Our target is an ACT domain-containing protein from Euryarchaeota, possibly just one domain of the full protein. The site is a face of beta strands and nearby loops, where exposed aromatic and aliphatic side chains lie among charged ones.

Here is the target: MKHLKILSVFIENKPKRLSKIIEELSKEGLFISGLAIADAGDFGIVRLILNDVKKGASILSKHEMIANIQDVVGVNVNNATISEIAKILGENNVNIEDALGFGFIDNEKILVLKVDNIELANKVLSKEGFKIY

And here is our starting binder, a nanobody: QVQLVESGGGLVQAGGSLRLSCAASGITINDAVMGWYRQAPGKERELVAGINVSENLLYYADSVKGRFTISRDNAKNTVYLQMNSLKPEDTAVYYCAAIDLGPSREQYWGQGTQVTVSS

In silico complex, binder last:
């Protein structure tokens, strides 16, 4: 089963670093449909939902920024609550390691999660009628 | 009681290599961002390299790109800084730092290890 992929960038936490990332990606025609930032002292962990994560990683690499493509859980929340999702994952022994943020895919609102078992998470959420990406 | 213990520093000739180790206790490195910093005499401490261990996200300062490599061994709860092609400008005390990604977001520092690069 294919997993939703996002782009993660580990940057020095200085002014204008985020805007440069966004600018370079936009210049090449990439659409950013979700963004989250985790503060880690002198570092920032930037998470991006993009229409082309491979192209995004390549662009950032040309600008000497290290970016990783990460597999994550993407689940539609237009008609579902976060508490329902957390309950189902917990009942099936899937640990939510991080809530990476919200974004949009095909104009649908999604919750992006890092979990300890992506395959099981996608399986149990799909079985319960949630749309996964 | 988080402790970070650096080792591997020493005297080396220009062009040489050293590997620094940072052994962590009281914190699991897989739950942290680990960083290497250095401070030369009379200068401010500067960030050299960093790793988000669980996600293998890496950062290097421009001054060390291509020469230094940060890595980890989760079983030993240790991060490393491989320093190649050393220059006299790399002479500094090197510090390991950890930022717990849990709710506290506390940052911890080691005592440092001296690296001296002779010409």
């Amino acid at each position: 089963m294919k997993h939703l992929k996002i782009l993660s960038v580990f940057i020095e936490n200085k002014p204008k670093r985020l805007s440069k990332i966004i600018e370079e990606l936009s210049k090449e025609g990439l659409f950013i449909s979700g963004l989250a930032i985790a503060d880690a002292g002198d570092f920032g962990i930037v998470r991006l939902i993009l229409n082309d994560v491979k192209k995004g990683a390549s662009i950032l690499s040309k600008h000497e920024m290290i970016a990783n493509i990460q597999d994550v859980v993407g689940v539609n929340v237009n008609n579902a609550t976060i508490s329902e999702i957390a309950k189902i994952l917990g009942e099936n022994n899937v640990n939510i390691e991080d809530a990476l943020g919200f974004g949009f895919i095909d104009n649908e609102k999604i919750l992006v999660l890092k979990v300890d078992n992506i395959e099981l998470a996608n399986k149990v959420l799909s079985k319960e009628g949630f749309k996964i990406y | 009681q988080v402790q970070l213990v650096e080792s591997g520093g020493g005297l080396v000739q220009a062009g040489g290599s050293l590997r620094l180790s940072c052994a962590a206790s009281g914190i699991t490195i897989n739950d942290a961002v680990m960083g290497w910093y250095r401070q030369a005499p009379g200068k401010e401490r500067e960030l050299v390299a960093g790793i988000n261990v669980s996600e293998n996200l890496l950062y290097y300062a421009d001054s060390v790109k291509g020469r230094f490599t940060i890595s980890r061994d989760n079983a030993k709860n240790t991060v490393y800084l491989q320093m190649n092609s050393l220059k006299p400008e790399d002479t500094a005390v090197y510090y390991c730092a950890a930022i717990d990604l849990g709710p506290s977001r506390e940052q911890y520092w080691g005592q440092g290890t001296q690296v001296t690069v002779s010409s």

Numbering runs sequentially along each chain, without an antibody scheme. Every structure and every shift in binding you will see is computed, and none has been checked by experiment.

At the outset, the binder's CDR2 lies across the target's Phe10 and reaches Arg47 and Lys114, while CDR3 meets Asp39 and Ala40. At each step, a script makes swaps in the best binder so far, which we call the reference.

We begin with I51G/L57D, both in CDR2. Ile51 only grazes the target's Phe10, while Leu57 rests against Ser8, Phe10 and Asn68. The variant is predicted to bind more weakly. The model cannot place it reliably, so new contacts are unknown, but a charged aspartate probably suits the aromatic ring poorly, and glycine may loosen the binder's strand.

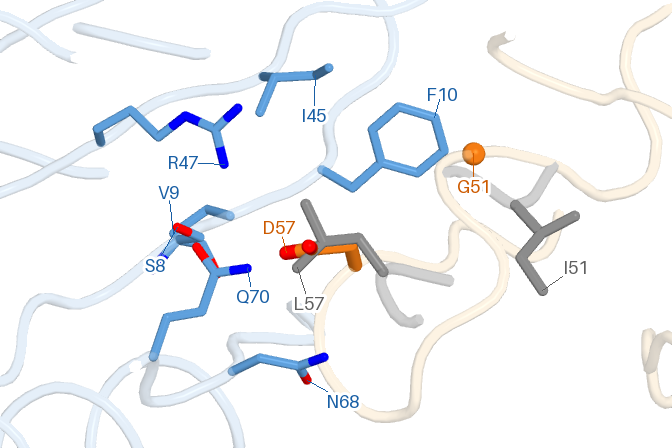
L57D and I51G near the target's Ser8, Phe10 and Asn68, with the variant laid onto the earlier pose; old side chains are gray, new ones orange and target residues blue. In every panel, a dashed line is a polar contact in that particular model; the discussion ignores those that don't recur across predictions.

Next comes G50Y/S54K. Gly50 brushes the target's Phe10 and Phe43, and Ser54 has no lasting partner. This pair is predicted to be harmful. No dependable pose emerges; one guess is that tyrosine needs room that the target's rings already occupy.

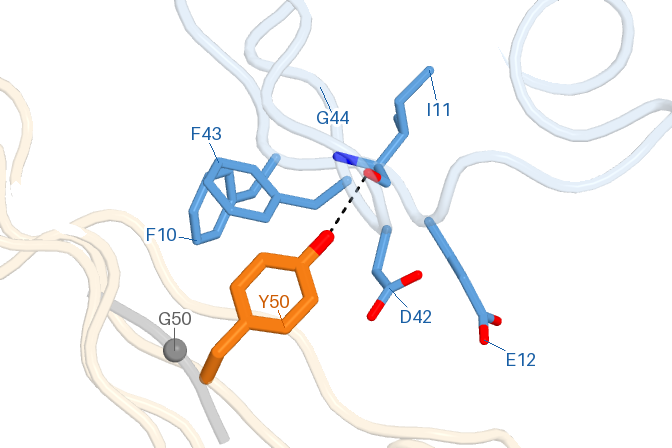
G50Y beside the target's Phe10, Glu12 and Phe43.

Now take Y59W/I99F. Tyr59 lies against the target's Phe10, Glu12 and Phe43 and hydrogen-bonds to Glu12, while Ile99 in CDR3 touches Ala40. The result is predicted to bind more tightly and becomes the reference. Trp59 gives up the hydrogen bond but adds Ile11 to its contacts, and Phe99 extends to the target's Gly41. The binder's Leu47 loses touch with Glu12. Broader ring surfaces plausibly outweigh these losses, though we cannot divide the credit between the swaps.

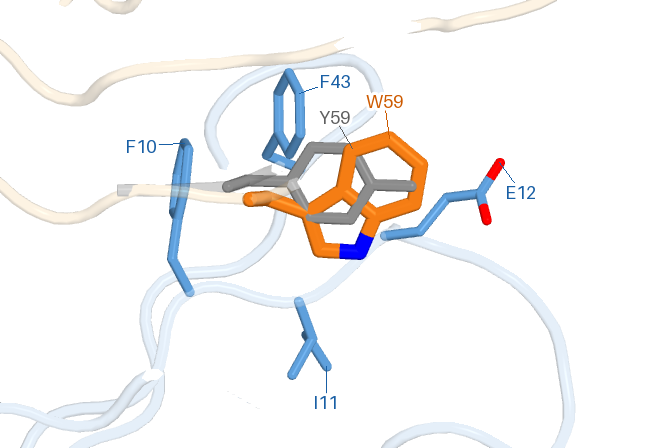
Y59W among the target's Phe10, Ile11, Glu12 and Phe43.

With those in place, consider N52L/Q107K. Asn52 sits against the target's Phe10, and Gln107 only skims Asp42. This variant is predicted to bind much more tightly, and we carry both swaps forward. Leu52 touches Ile45 as well as Phe10, and Lys107 forms a salt bridge with Asp42. The binder's Arg105 also gains a bridge to Asp39, although its Lys65 loses one to Glu64 and its Val33 leaves Ala40. Both swaps match their surroundings, nonpolar against nonpolar and positive against negative, so either or both could explain the gain.

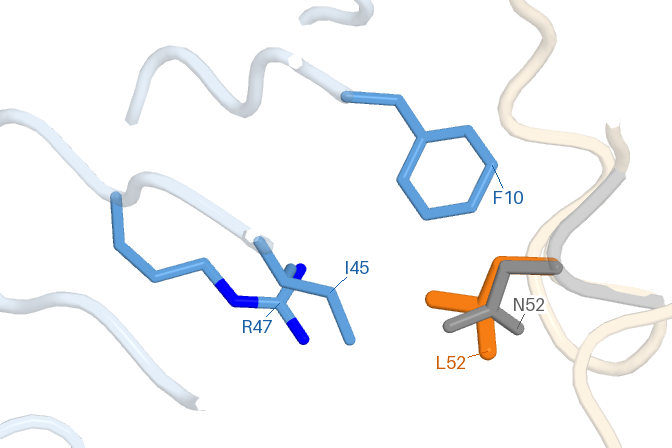
N52L next to the target's Phe10, Ile45 and Arg47.

Our next step is L52V/F99H. Leu52 covers the target's Phe10 and Ile45, and Phe99 covers Ala40 and Gly41. The swaps are predicted to be harmful. Val52 keeps both partners, but His99 holds only Ala40. The binder's Val33 regains Ala40, while its Arg105 loses the salt bridge to Asp39. A weaker hold on that stretch of the target may be the cost.

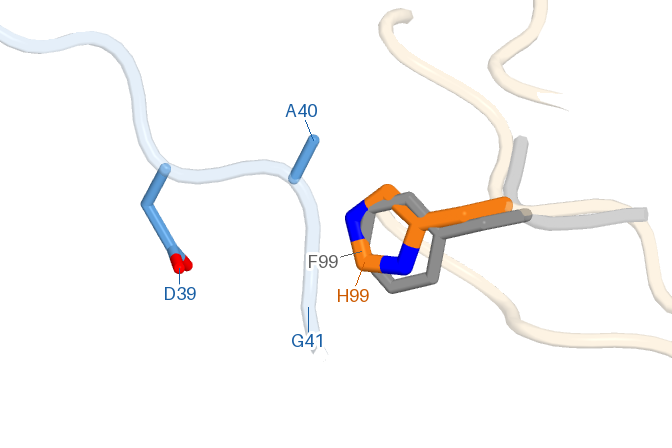
F99H by the target's Asp39, Ala40 and Gly41.

What about L52I/W59E? Leu52 again starts against the target's Phe10 and Ile45, and Trp59 spans Phe10, Ile11, Glu12 and Phe43. Binding is predicted to be much weaker, and the model settles on no clear arrangement. I suspect mainly the glutamate, which removes a large ring and brings negative charge near the target's Glu12, but it is not tested alone.

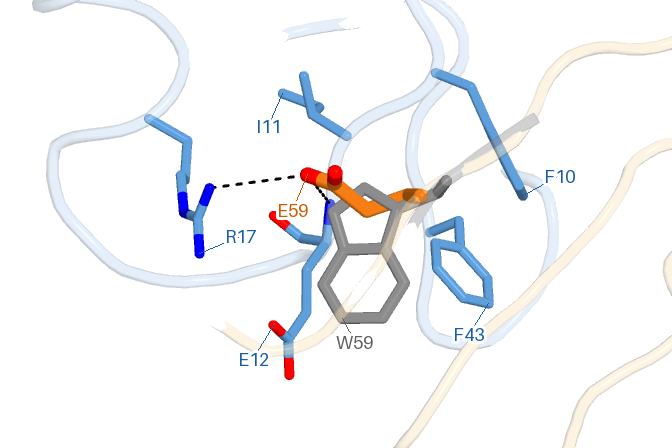
W59E with the target's Phe10, Ile11, Glu12, Arg17 and Phe43.

We turn to G50N/L57S. Gly50 lightly touches the target's two phenylalanines, and Leu57, in this reference, contacts Ser8, Val9, Phe10 and Asn68. The pair is predicted to be very harmful. With the pose uncertain, we can only infer that serine leaves nonpolar surface uncovered, or that asparagine crowds the rings.

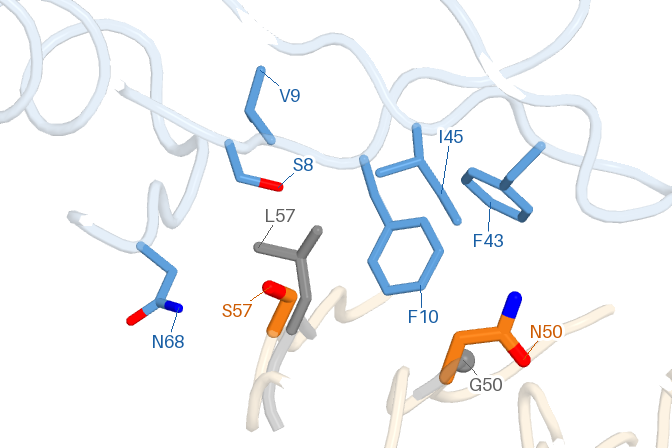
L57S and G50N near the target's Ser8, Val9, Phe10, Phe43 and Asn68.

In L57P/L101P, two leucines become prolines. Leu57 occupies that same patch around the target's Phe10, and Leu101 in CDR3 leans on Ala40. The variant is predicted to bind far more weakly and has no trustworthy pose. Proline restricts the backbone and lacks an amide hydrogen, so it may distort either CDR.

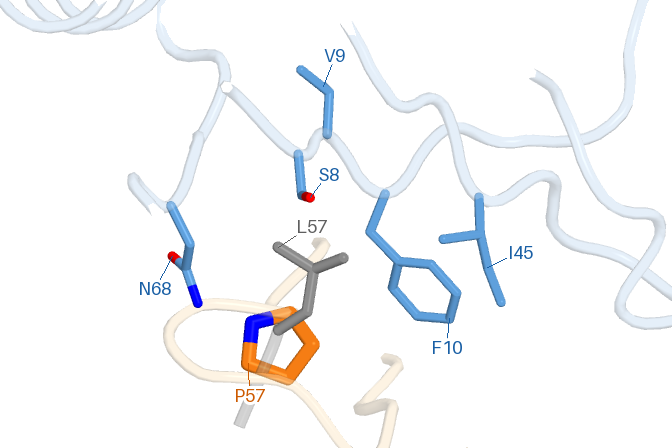
L57P near the target's Ser8, Val9, Phe10 and Asn68, with the variant laid onto the earlier pose.

Then we have E55Q/L57I. Glu55 forms salt bridges with the target's Arg47 and Lys114, and hydrogen-bonds to Gln70 and, through backbone, to Asn68. Leu57 lies alongside, on Ser8, Val9, Phe10 and Asn68. These swaps are predicted to be very harmful. Gln55 hydrogen-bonds to the target's Arg47, Gln70 and Asp98, but the salt bridges are gone. Ile57 misses Val9, and the binder's Asn56 loses its backbone bond to Asn68. Neutral hydrogen bonds seem a poor substitute for charge here, though isoleucine's different branching may contribute.

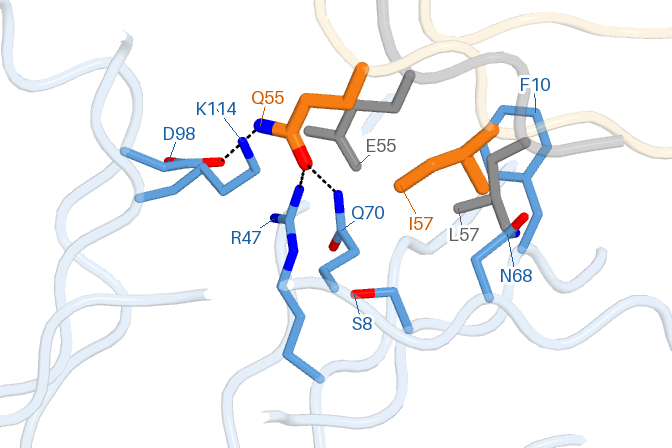
L57I and E55Q among the target's Phe10, Arg47, Asn68, Gln70, Asp98 and Lys114.

The following step is L58F/L101S. Leu58 makes glancing contact with the target's Phe10 and Ile66, while Leu101 meets Ala40. Here the variant is predicted to bind more weakly. Phe58 is no more engaged than the leucine, Ser101 finds no stable partner, and the binder's Arg105 loses its hydrogen bond to the backbone of Asp39. The loss probably comes from the CDR3 side.

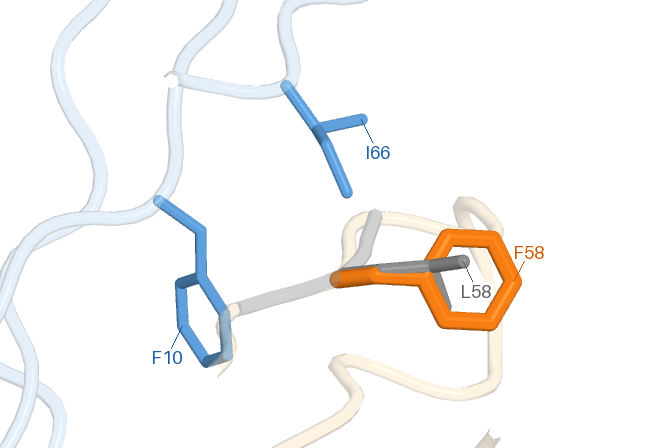
L58F near the target's Phe10 and Ile66.

Now consider I51T/L57W. Ile51 just reaches the target's Phe10, and Leu57 fills the space by Ser8, Val9, Phe10 and Asn68. Much weaker binding is predicted. The model offers no reliable complex to inspect, but tryptophan may be too bulky for this spot, and threonine may support CDR2 less well.

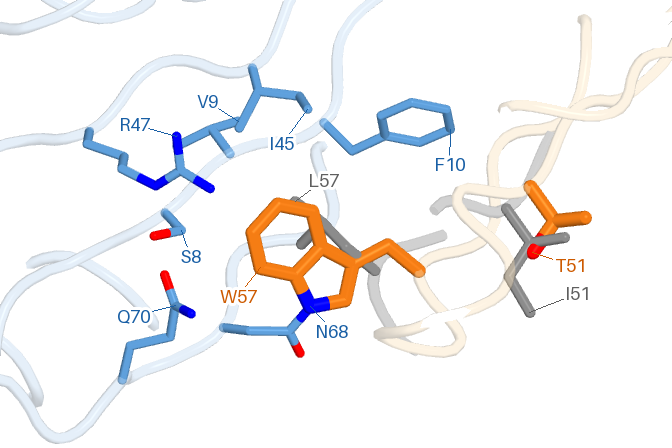
L57W and I51T near the target's Ser8, Phe10, Arg47, Asn68 and Gln70.

Next is L52F/L101I. Leu52 contacts the target's Phe10 and Ile45, and Leu101 contacts Ala40. The pair is predicted to be harmless, binding about as well as the reference, which we keep. Phe52 and Ile101 retain the same partners, suggesting that these positions accept some variety in shape among nonpolar side chains.

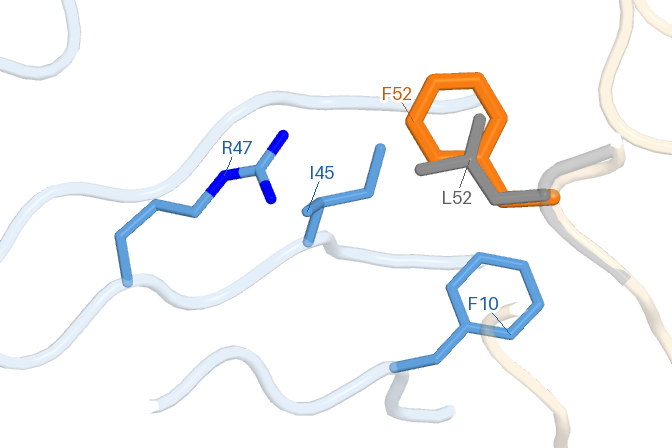
L52F beside the target's Phe10, Ile45 and Arg47.

That brings us to G50D/L58M. Both old residues touch the target only faintly, Gly50 at Phe10 and Phe43, and Leu58 at Phe10 and Ile66. The combination is predicted to be very harmful, and its placement is unresolved. Methionine is a mild change from leucine, so the likelier cause is a charged side chain squeezed in beside the target's rings.

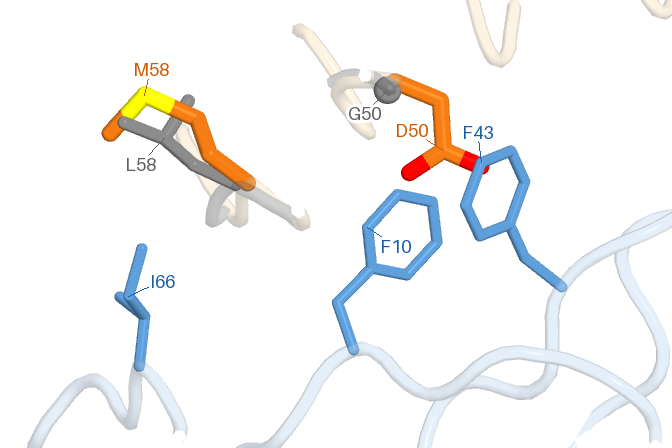
G50D and L58M near the target's Phe10, Phe43 and Ile66, with the variant laid onto the earlier pose.

Take V33I/E55P. Val33 in CDR1 rests on the target's Phe10 and Phe43, and Glu55 pairs with Arg47 and Lys114 while bonding to Asn68 and Gln70. This design is predicted to bind far more weakly. Ile33 adds Ala40, and Pro55 keeps the backbone bond to Asn68 and touches Gln70, but it cannot form salt bridges. Elsewhere, the binder's Asn56 loses its bond to Asn68, its Leu101 leaves Ala40, and its Arg105 loses the bridge to Asp39. As with glutamine, the missing charge is a likely cause.

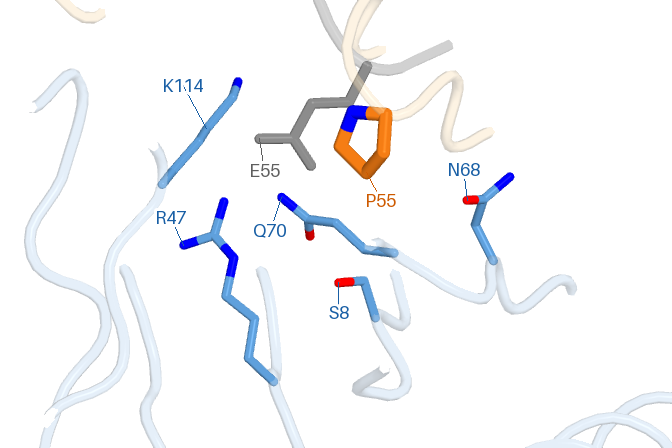
E55P among the target's Ser8, Arg47, Asn68, Gln70 and Lys114.

Another step combines L57W/L58I. Leu57 sits on the target's Ser8, Val9, Phe10 and Asn68, with Leu58 at the fringe of Phe10 and Ile66. The swaps are predicted to be very harmful. Trp57 loses Val9 but reaches Gln70 and hydrogen-bonds to Asn68, while Ile58 stays peripheral. The binder's Lys65 recovers its bridge to Glu64, but its Glu55 loses the bridge to Arg47 and the bond to Gln70. So the big ring appears to win contacts at a neighbor's expense.

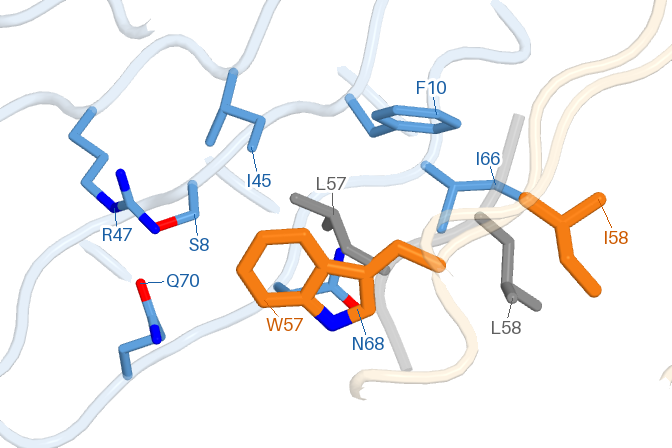
L57W and L58I near the target's Phe10, Arg47, Ile66, Asn68 and Gln70.

Over in CDR3, we have F99G/R105L. Phe99 lies on the target's Ala40 and Gly41, and Arg105 holds Asp39 by a salt bridge and a hydrogen bond to its backbone. The variant is predicted to bind more weakly. Gly99 makes no lasting contact, and Leu105 merely leans on Asp39. Losing the ring, the charge pairing or both could account for this.

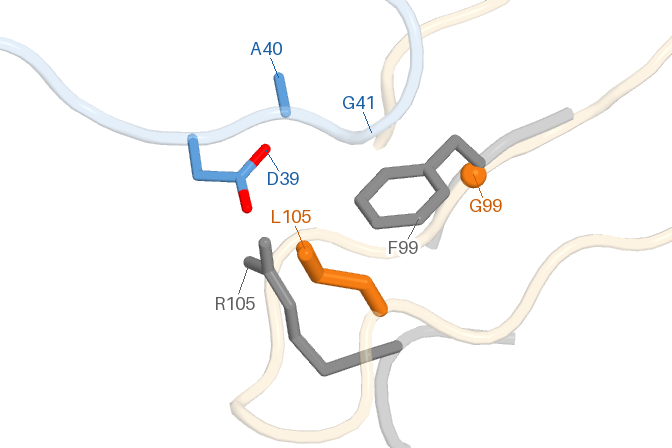
R105L and F99G by the target's Asp39, Ala40 and Gly41.

F99V/R105I changes the same positions, again replacing the ring on the target's Ala40 and Gly41 and the arginine paired with Asp39. It is predicted to be harmful. Val99 reaches only Ala40, Ile105 touches Asp39 without bonding to it, and the binder's Leu52 slips off Phe10. Nonpolar contact with an aspartate probably cannot replace a complementary charge, though the smaller residue at 99 may share the blame.

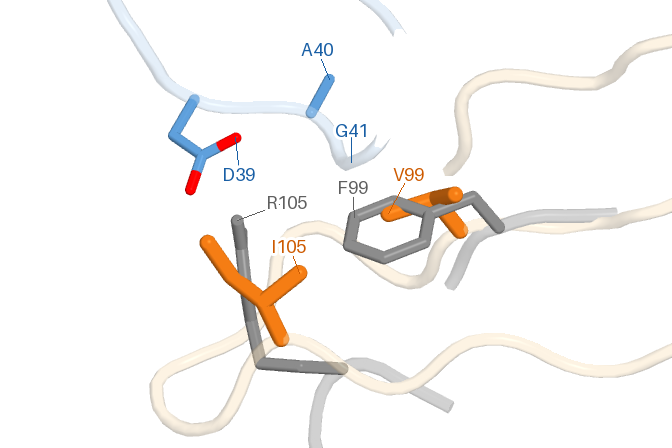
F99V and R105I by the target's Asp39, Ala40 and Gly41.

The best design overall therefore carries N52L/Y59W/I99F/Q107K. It is predicted to bind much more tightly than the start, with moderate confidence in the modelled interface.

Its sequence is: QVQLVESGGGLVQAGGSLRLSCAASGITINDAVMGWYRQAPGKERELVAGILVSENLLWYADSVKGRFTISRDNAKNTVYLQMNSLKPEDTAVYYCAAFDLGPSREKYWGQGTQVTVSS

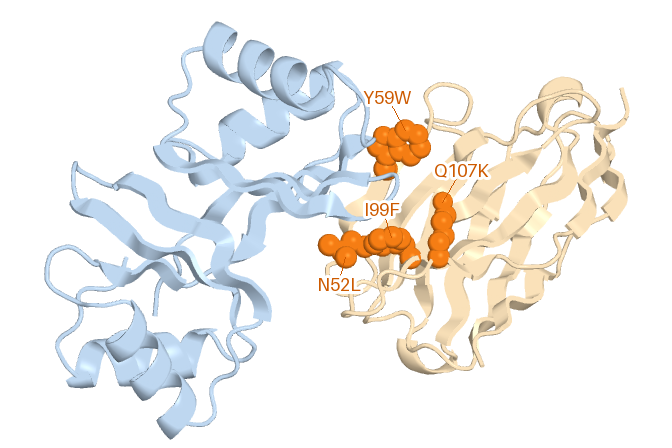
The whole final complex, with the target pale blue, the binder pale orange and the side chains that differ from the start as orange spheres.

So what does this target want? Since the swaps come in pairs, each positional preference is an inference. The predictions favor nonpolar cover for the target's Phe10, Phe43 and Ile45, with tryptophan at binder position 59, leucine or phenylalanine at 52, and leucine at 57. Over the target's Ala40 and Gly41, they favor phenylalanine at binder position 99, supported by leucine or isoleucine at 101.

Around that center, they favor matched charges: the binder's Glu55 facing Arg47 and Lys114, its Arg105 facing Asp39, and its Lys107 facing Asp42. They argue against removing the charge at 55 or 105, putting an acid at 59, or adding a side chain at Gly50. At 57, polar residues, proline, isoleucine and tryptophan all appear only in designs predicted to bind more weakly, so the favored choice is a leucine that covers the target's Phe10 and leaves the binder's Glu55 room to reach its partners.